# Reshaping a minibinder against a Rhodobacterales iodothyronine deiodinase

The target, an iodothyronine deiodinase from Rhodobacterales: MSRIAFEMRDQMDDMSEADFKDAMGLSKSAFRDYLRTAADQEHRCLAQVGETAPDFAAHTLKAEGGISSGLLALSDLRGAPVSLIFGCYTCPVFRRQSDRMKQLIEHYGGRVQFVFVYVLEAHPTDGWNTESNRAAGILYSQPINLEDRAKVANDWRRAYEFKNPVVLDWPDNRINADYAGEPERLYVLDSDGIVTFKSEQGPYYDSHLEDWAAALERVARSN

The starting minibinder, 65 residues: MKRKLTDDEVDFYRSLGDMPYGIDVIDPEKTYEENLDALEEAAKEQYPGSNFTKVIEHLRKKAAR

Here is the predicted structure of the unmutated complex.
Amino acid sequence: MSRIAFEMRDQMDDMSEADFKDAMGLSKSAFRDYLRTAADQEHRCLAQVGETAPDFAAHTLKAEGGISSGLLALSDLRGAPVSLIFGCYTCPVFRRQSDRMKQLIEHYGGRVQFVFVYVLEAHPTDGWNTESNRAAGILYSQPINLEDRAKVANDWRRAYEFKNPVVLDWPDNRINADYAGEPERLYVLDSDGIVTFKSEQGPYYDSHLEDWAAALERVARSN
Amino acid sequence: MKRKLTDDEVDFYRSLGDMPYGIDVIDPEKTYEENLDALEEAAKEQYPGSNFTKVIEHLRKKAAR
């Protein structure tokens, strides 16, 4: 969880418990637990700039919806640069970034392989739900199996009209564990699978997308 | 306050409005006060009776210190 989440704590921690909960949708203690979990995920993250990205093999979301019969392995994509885009439908900040992501995917799509990595929901109805998700009608319980995750991922993909491959994290969230990818995160790998750029853990906004754009340019030129 | 938001403040106030409430009114070309007024007005219109206006009032007080 990013600089923005820690700033919310710093700016709002002296509010009353009732006011905080009404504004944020969870108690102060639950929010502090969320921040602790995010920090622990970052400490356990195996993906580091200058090192080989942790490999994974996972099912993809088929074009018509549903789960692929085979697996996509990250190591099979070596030979050209890769950008991994971690996200989930219930993250409103991830949704807001779709237009800029489409621009960059269109611009670099002939030179960089863009792959979405669909992870656990940041704001499920049985967790930290938000008024923005209720207002948008984006109401999902946390998937506990691959089929349910694929359904939410397909609803997201159709709503935002992405055509890039979507890898589905396993129900035990093992890809998220290696990459600290929730609620959203951006990676760029060179053609040898070395991490050349790692964003902060989300949520993040425009300046982080421009850092991502610069990283994409660097690997696209060297390829 | 007549100053513009810093880049970090733009990110913060966009996230604050968006993540809980789906409000996206922050304009980096406007002043701090204009932005918080816009955020407050949108909150009152879309979520009358919510505590979001109390959050905005709280943040104004902290910024004035």
């Amino acid at each position: 969880m990013s600089r923005i989440a820690f700033e919310m704590r710093d700016q709002m921690d002296d509010m009353s418990e009732a006011d905080f909960k009404d504004a944020m949708g969870l108690s102060k203690s639950a929010f502090r637990d969320y921040l602790r979990t995010a920090a622990d995920q970052e400490h356990r993250c195996l993906a580091q700039v200058g090192e080989t990205a942790p490999d994974f093999a996972a099912h993809t979301l088929k074009a018509e919806g549903g789960i692929s019969s085979g697996l996509l392995a990250l190591s099979d994509l070596r030979g050209a640069p890769v950008s991994l885009i971690f996200g989930c439908y219930t993250c409103p900040v991830f949704r807001r970034q779709s237009d800029r992501m489409k621009q960059l995917i269109e611009h670099y799509g002939g030179r960089v392989q863009f792959v979405f990595v669909y992870v656990l929901e940041a704001h499920p109805t049985d967790g930290w739900n938000t008024e923005s998700n209720r207002a948008a009608g984006i109401l999902y319980s946390q998937p506990i199996n691959l089929e349910d995750r694929a359904k939410v991922a397909n609803d997201w993909r159709r709503a935002y009209e992405f055509k890039n491959p979507v890898v589905l994290d396993w129900p035990d969230n093992r890809i998220n564990a290696d990459y600290a990818g929730e609620p959203e995160r951006l990676y760029v790998l060179d053609s040898d699978g070395i991490v050349t750029f790692k964003s902060e853990q989300g949520p993040y906004y425009d300046s982080h997308l421009e850092d991502w754009a610069a990283a994409l340019e660097r690997v696209a030129r060297s390829n | 306050m007549k100053r513009k938001l810093t880049d970090d403040e733009v990110d913060f106030y966009r996230s604050l409005g968006d993540m809980p409430y789906g409000i996206d009114v922050i304009d980096p070309e406007k002043t701090y006060e204009e932005n918080l007024d816009a955020l407050e007005e949108a909150a009152k219109e879309q979520y009358p009776g919510s505590n979001f206006t109390k959050v905005i009032e709280h943040l104004r007080k902290k910024a004035a210190r």

The target site combines a nonpolar stretch (Ile4, Met8, Met12, Met15, Met24) with loops carrying His123, Trp128, Pro203 and Tyr205. It also includes acidic residues (Glu7, Asp14, Asp19, Asp22, Glu131, Asp206) and the basic Arg3 and Arg96. The binder meets it with helix 1, the following loop and helix 3.

All structures here are predictions, and the effects on binding are computed from them, not measured. Each mutant is made from the best design so far, the incumbent, and compared with it.

## 1. Leu16 to Tyr and Lys54 to Gln

Binder Leu16, in helix 1, rests on target Met12, while Lys54 in helix 3 forms a salt bridge with target Asp19. The pair of swaps is predicted to be damaging, so the starting design stays. No reliable complex emerges. Crowding by the larger ring or loss of the charge pair could be responsible.

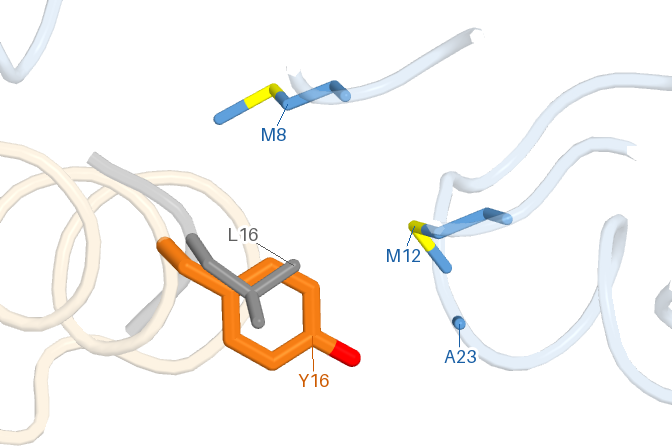
Leu16 to Tyr, with the old side chain gray, the new one orange, and target Met8, Met12 and Ala23 blue. Only one of the repeated predictions is pictured each time, with dashes for its possible hydrogen bonds; the text counts only contacts that most of the models share.

## 2. Pro20 to Asn

Pro20, in the loop after binder helix 1, makes backbone hydrogen bonds with target Glu131 and Ser132. Predicted affinity rises sharply, and this mutant becomes the incumbent. Asn20 keeps those bonds, adds others to the backbone of target Asp22 and Glu131, and nestles against Met24 and Gly25. In this pose, a short amide seems well placed to reach backbone groups that proline's ring cannot bond with.

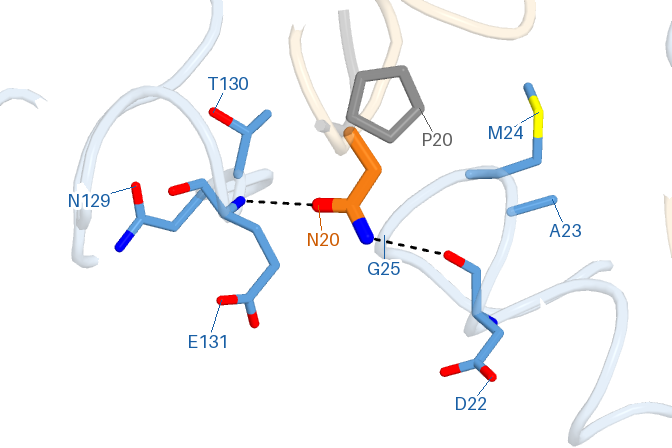
Pro20 to Asn beside target Asp22, Met24, Gly25 and Glu131.

## 3. Asn20 to Lys

This swap replaces the binder amide that links the backbones of target Asp22 and Glu131. It is predicted to be strongly damaging. Lysine still bonds to target Asp22 and Ser132, but loses the hydrogen bonds to Glu131 and the packing on Met24 and Gly25. Fit apparently matters more here than a positive charge among acids.

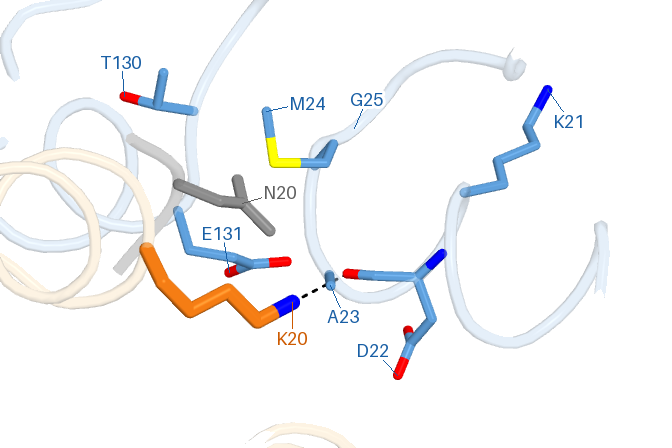
Asn20 to Lys near target Asp22, Ala23, Met24 and Glu131.

## 4. Arg14 to Tyr and Asn51 to Asp

Binder Arg14, in helix 1, lies against target Tyr205 and pairs with Asp206. Binder Asn51, in helix 3, hydrogen-bonds to target Asp19 and Asp22. With both swaps, predicted affinity falls steeply, and the binder cannot be placed with confidence. Removing a salt bridge and setting an acid beside other acids are both plausible causes.

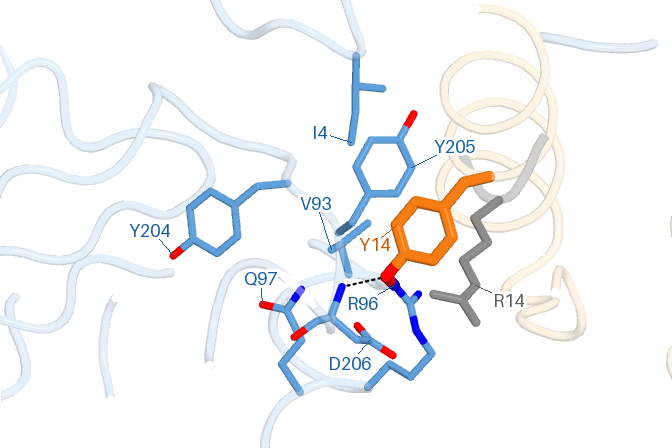
Arg14 to Tyr with target Arg96, Tyr205 and Asp206 among its neighbors.

## 5. Arg14 to Tyr

Now only binder Arg14, the partner of target Tyr205 and Asp206, changes. This swap is also predicted to be severely damaging, again without a dependable pose. The previous result therefore needs no contribution from Asp51. Tyrosine cannot replace the salt bridge, which probably helps position this incumbent.

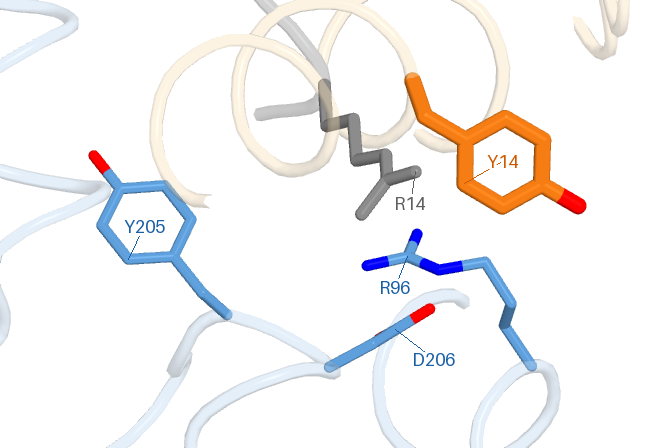
Arg14 to Tyr facing target Arg96, Tyr205 and Asp206.

## 6. Met19 to Ala

At the end of binder helix 1, Met19 touches target Met8, Met24 and Trp128. Predicted affinity falls when it is shortened. Alanine reaches only target Met24, and binder Arg14 also loses its salt bridge. Methionine's flexible length likely fills nonpolar space that a methyl group leaves empty.

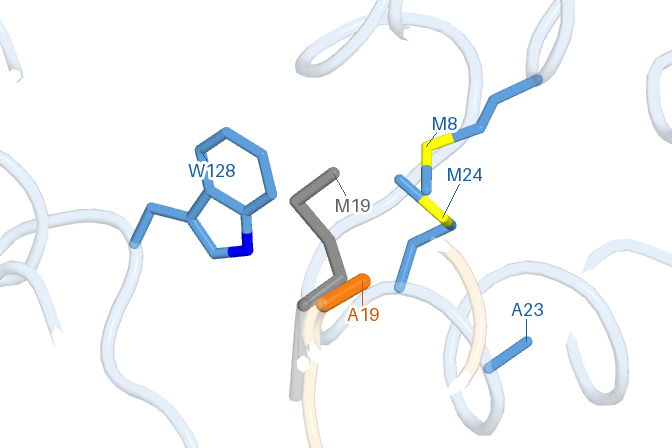
Met19 to Ala among target Met8, Ala23, Met24 and Trp128.

## 7. Asp8 to His and Met19 to Glu

Binder Asp8, early in helix 1, forms a salt bridge with target Arg3, and Met19 sits among target Met8, Met24 and Trp128. The combination is predicted to be highly damaging. His8 turns to target Glu7, while Glu19 hydrogen-bonds to target His123 and Ser132 but gives up the nonpolar packing. Placing a carboxylate in greasy surroundings is probably costly, though the lost salt bridge may matter too.

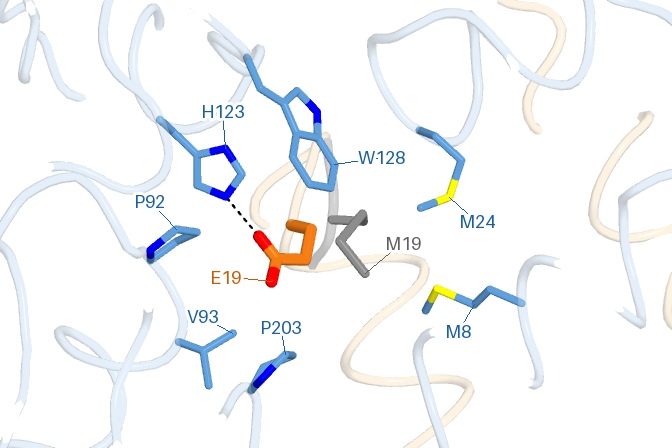
Met19 to Glu near target Met8, Met24, His123 and Trp128.

## 8. Asn20 to Arg

Binder Asn20, bonded to target Asp22 and Glu131 and close against Gly25, gives way to a long cation. Modelled affinity falls a long way. Arg20 gains a salt bridge with target Glu131, but approaches the like-charged Arg134 and leaves Gly25. As with lysine, binder Ser15 and Met19 lose packing, suggesting that a long side chain here disturbs its neighbors.

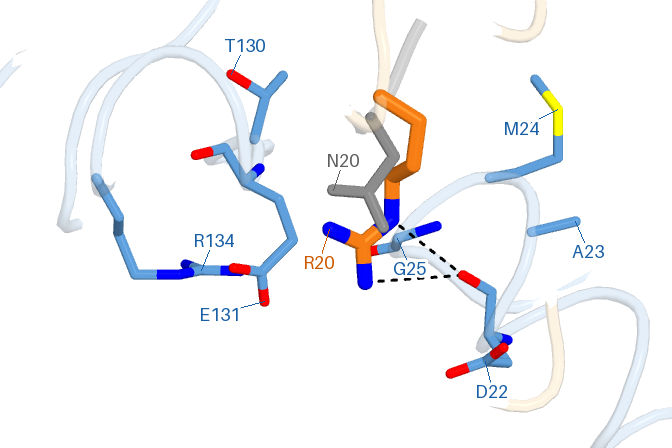
Asn20 to Arg beside target Asp22, Glu131 and Arg134.

## 9. Asn20 to Pro and Ser50 to Asn

Binder Asn20 spans target Asp22 and Glu131, whereas Ser50, in the loop before helix 3, only grazes target Asp22. Together the swaps are predicted to be very damaging. Pro20 retains just the backbone bonds to target Glu131 and Ser132, and Asn50 finds no lasting partner. Undoing the earlier gain at position 20 is a likely contributor in this background.

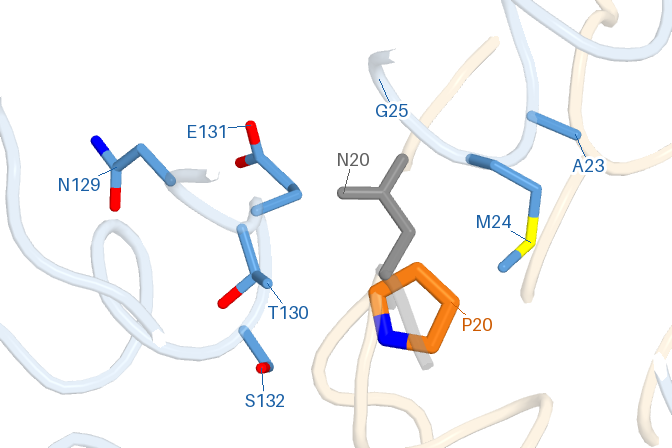
Asn20 to Pro with target Met24, Gly25, Glu131 and Ser132.

## 10. Ser50 to Asn

Binder Ser50, at the fringe of target Asp22, now changes alone. Predicted affinity falls, though less than with the double swap. Asn50 leans on target Asp22, but binder Ser15 loses its backbone bond to target Tyr205, and Asn20 leaves target Gly25. The local contact may come at the expense of the wider fit.

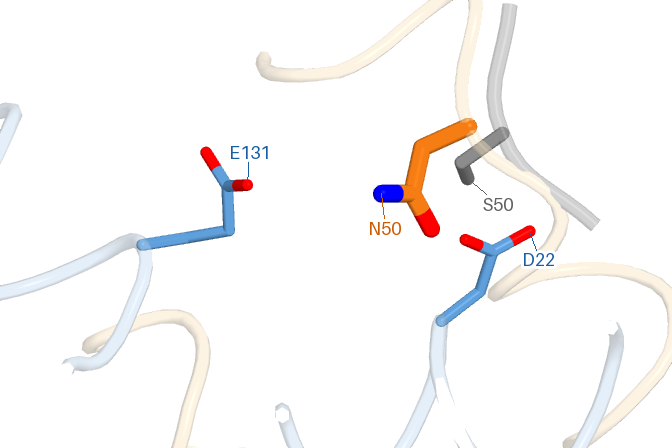
Ser50 to Asn near target Asp22 and Glu131.

## 11. Ser15 to Phe and Tyr21 to Leu

Binder Ser15, in helix 1, touches target Met8 and hydrogen-bonds to Tyr205. The binder's loop residue Tyr21 lies against target Asp22 and Glu131. This mutant is predicted to be advantageous, and both swaps carry forward. Phe15 keeps the backbone bond to target Tyr205 and packs among Ile4, Met24, Val93, Pro203 and Tyr205, while Leu21 hardly reaches the target. Burying the ring in a hydrophobic pocket is an attractive explanation, but neither swap is tested alone.

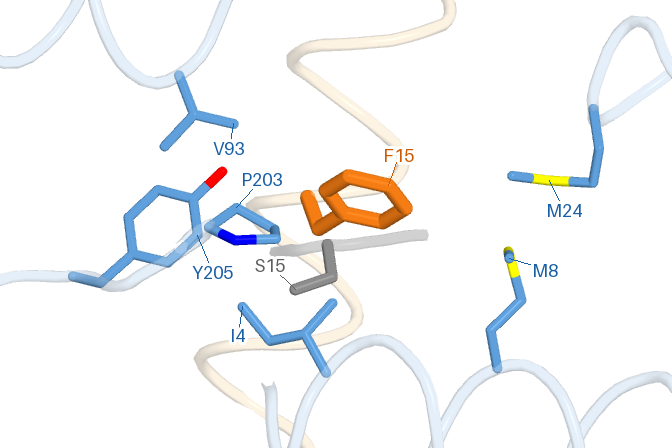
Ser15 to Phe amid target Ile4, Met24, Val93, Pro203 and Tyr205.

## 12. Phe15 to Ala and Asn20 to Pro

In the new incumbent, Phe15 occupies that pocket and Asn20 bonds to the backbone of target Ala23. A large fall in predicted affinity follows the swaps. Ala15 merely brushes target Ile4 and Met8, and Pro20 makes backbone bonds with target Glu131 and Ser132. Emptying the pocket probably hurts, although proline's share cannot be separated out.

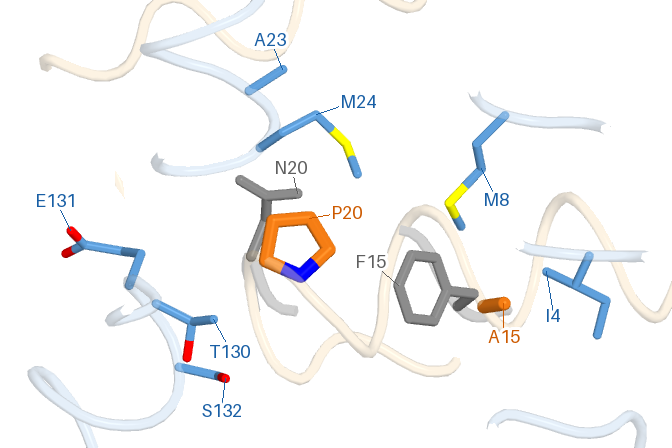
Phe15 to Ala and Asn20 to Pro with target Ile4, Met8, Glu131 and Ser132.

## 13. Glu9 to Met

Glu9, in binder helix 1, has only glancing contact with target Glu7 and Gln11. The swap is predicted to be tolerated, with no clear change, and the incumbent stays. Met9 settles against target Gln11, but this contact seems too peripheral to matter.

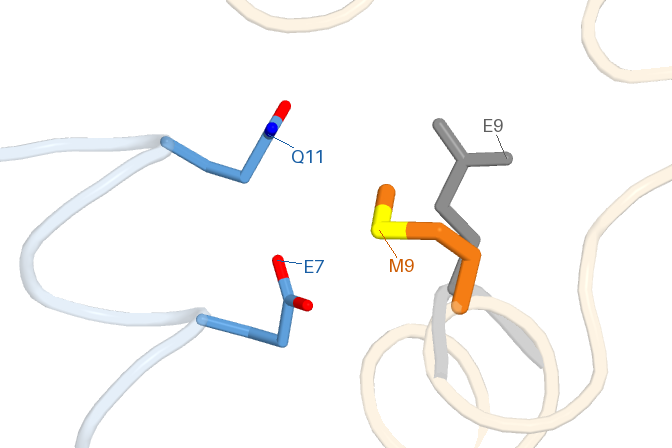
Glu9 to Met next to target Glu7 and Gln11.

## 14. Asp18 to Ser

Binder Asp18, in helix 1, forms a salt bridge with target Arg96, touches Val93, and hydrogen-bonds to Ser132 and Tyr205. Predicted affinity rises, making this mutant the incumbent. Ser18 only skims target Pro92, Val93 and Arg96, while binder Leu16 regains target Met12. The contacts do not readily explain the gain. Perhaps stripping water from the aspartate costs more than its bonds repay.

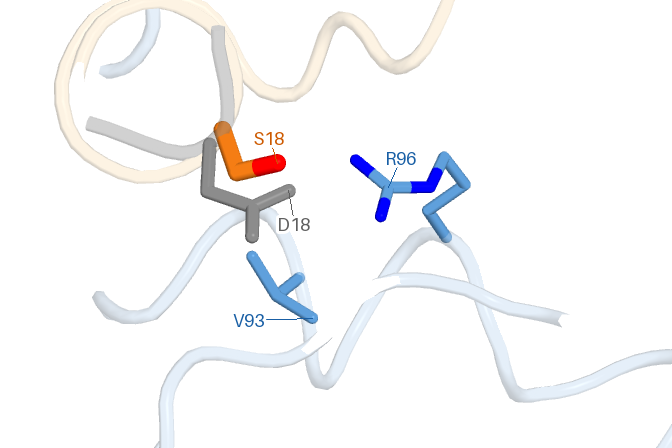
Asp18 to Ser near target Val93 and Arg96, with the old binder overlaid on the new pose.

## 15. Phe12 to Asn and Leu21 to Arg

Binder Phe12, in helix 1, covers target Ile4, Glu7, Met8, Gln11 and Met12. Binder Leu21 makes only faint contact around target Glu131. The swaps are predicted to be heavily damaging, and no trustworthy complex is found. Losing the broad aromatic contact is a likely cause, but the new arginine could contribute.

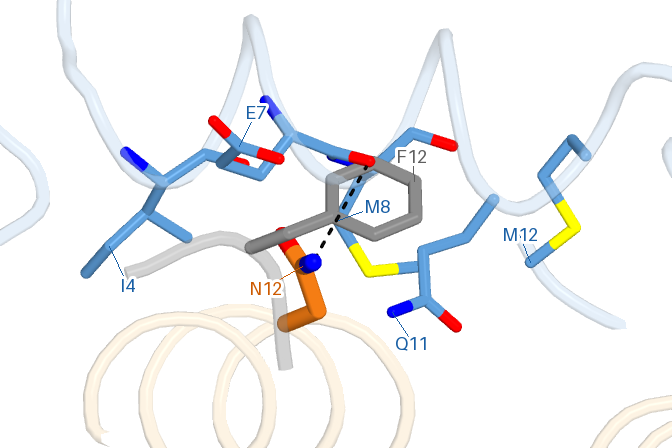
Phe12 to Asn against target Ile4, Glu7, Met8, Gln11 and Met12.

## 16. Asn20 to Pro and Asn51 to Glu

Binder Asn20 now touches target Met24 and makes a backbone bond to Ser132. Binder Asn51 rests on target Asp22, with a backbone bond to Glu131. The pair is predicted to be advantageous and gives the next incumbent.

Pro20 fits against target Met24 and Trp128, with backbone bonds to Thr130 and Ser132, and binder Met19 gains target His123. Glu51 sits near the like-charged target Asp22, which offers no obvious benefit. With Phe15, Ser18 and Leu21 in place, the binder loop may suit proline better than before, though neither swap can claim the gain alone.

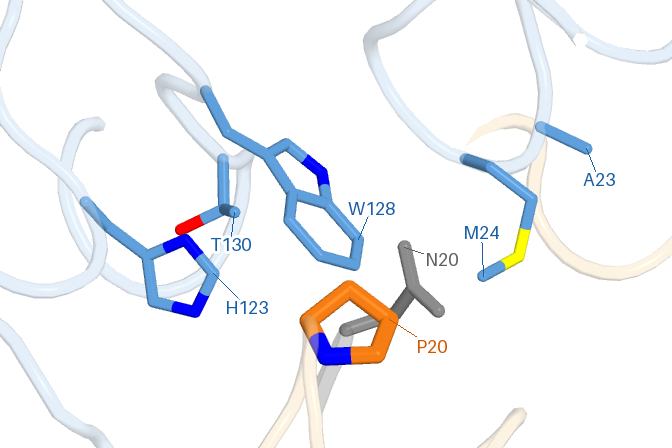
Asn20 to Pro beside target Met24, His123, Trp128 and Thr130.

## 17. Phe12 to Arg

Binder Phe12 still lies along the target helix from Ile4 to Met12. Computed affinity falls sharply with arginine. Arg12 forms a salt bridge with target Glu7 but lets go of Gln11 and Met12, and binder Asp11 loses its bridge to target Arg3. This surface appears to prefer a flat nonpolar ring, consistent with the mutant carrying Asn12.

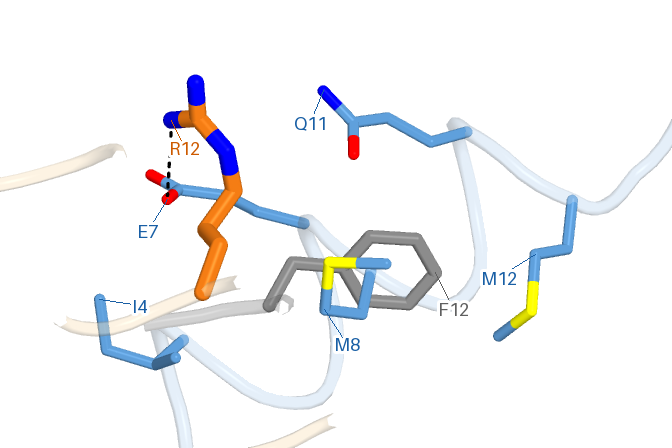
Phe12 to Arg along target Ile4, Glu7, Met8, Gln11 and Met12.

## 18. Asp24 to Phe and Val55 to Phe

The binder's loop residue Asp24 touches target Tyr205 and bonds to the backbone of Asp206, despite their like charges. Val55, in binder helix 3, sits against target Met15, Ala23 and Met24. These swaps are predicted to be strongly damaging, and the binding pose is left uncertain. A ring may overfill valine's space, or the lost hydrogen bond may matter.

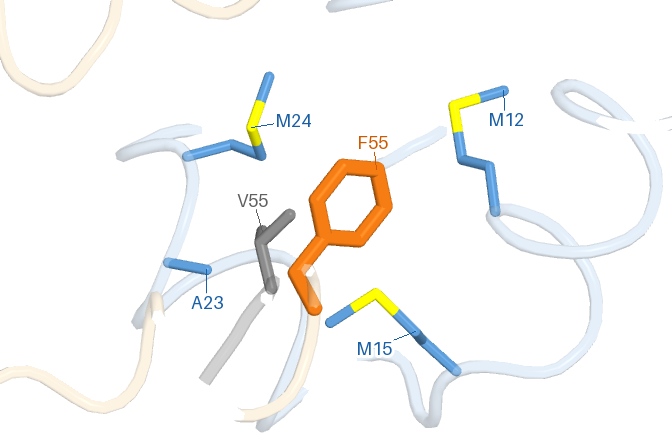
Val55 to Phe among target Met12, Met15, Ala23 and Met24.

## What this target wants from a binder

The best design overall is mutant 16: MKRKLTDDEVDFYRFLGSMPLGIDVIDPEKTYEENLDALEEAAKEQYPGSEFTKVIEHLRKKAAR

It carries Ser15 to Phe, Asp18 to Ser, Tyr21 to Leu and Asn51 to Glu, with position 20 back at proline. Its interface is confidently modelled, and its predicted affinity is far above that of the start.

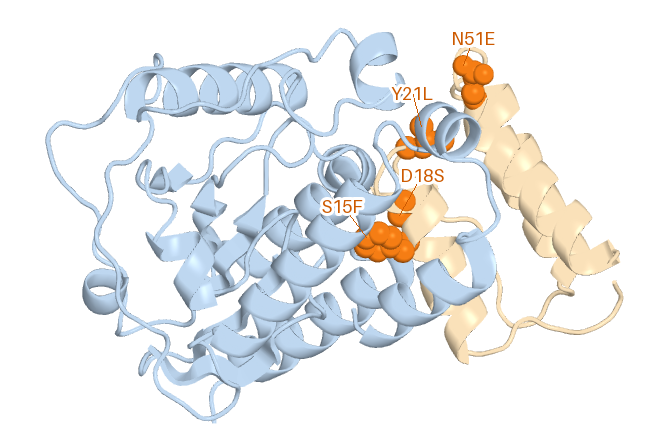
The final complex, with the target pale blue, the binder pale orange, and side chains that differ from the start as orange spheres.

The predictions favor a hydrophobic face on binder helix 1. Phe12 covers the target helix around Met8, Phe15 ends up among target Ile4, Phe31, Tyr34, Leu35 and Pro203, and the long, nonpolar Met19 reaches target His123 and Trp128. A small, neutral serine is preferred to aspartate at binder position 18. Position 20 favors a compact residue, chosen to suit its context: asparagine in the starting background, proline alongside the final swaps.

On binder helix 3, Phe52, Val55 and Leu59 extend the packing over the target's methionines. Complementary charges complete the modelled interface: binder Asp8 and Asp11 meet target Arg3, Lys54 meets target Asp19 and Asp22, and Lys62 and Arg65 meet target Asp14.

The predictions disfavor arginine at binder position 12, tyrosine at 14, alanine at 19, long cations at 20 and asparagine at 50. Alanine at 15, glutamate at 19 and aromatic rings at 16, 24 or 55 are also suspect, though seen only in double swaps. Where a new salt bridge comes at the cost of close packing, the models favor keeping the packing.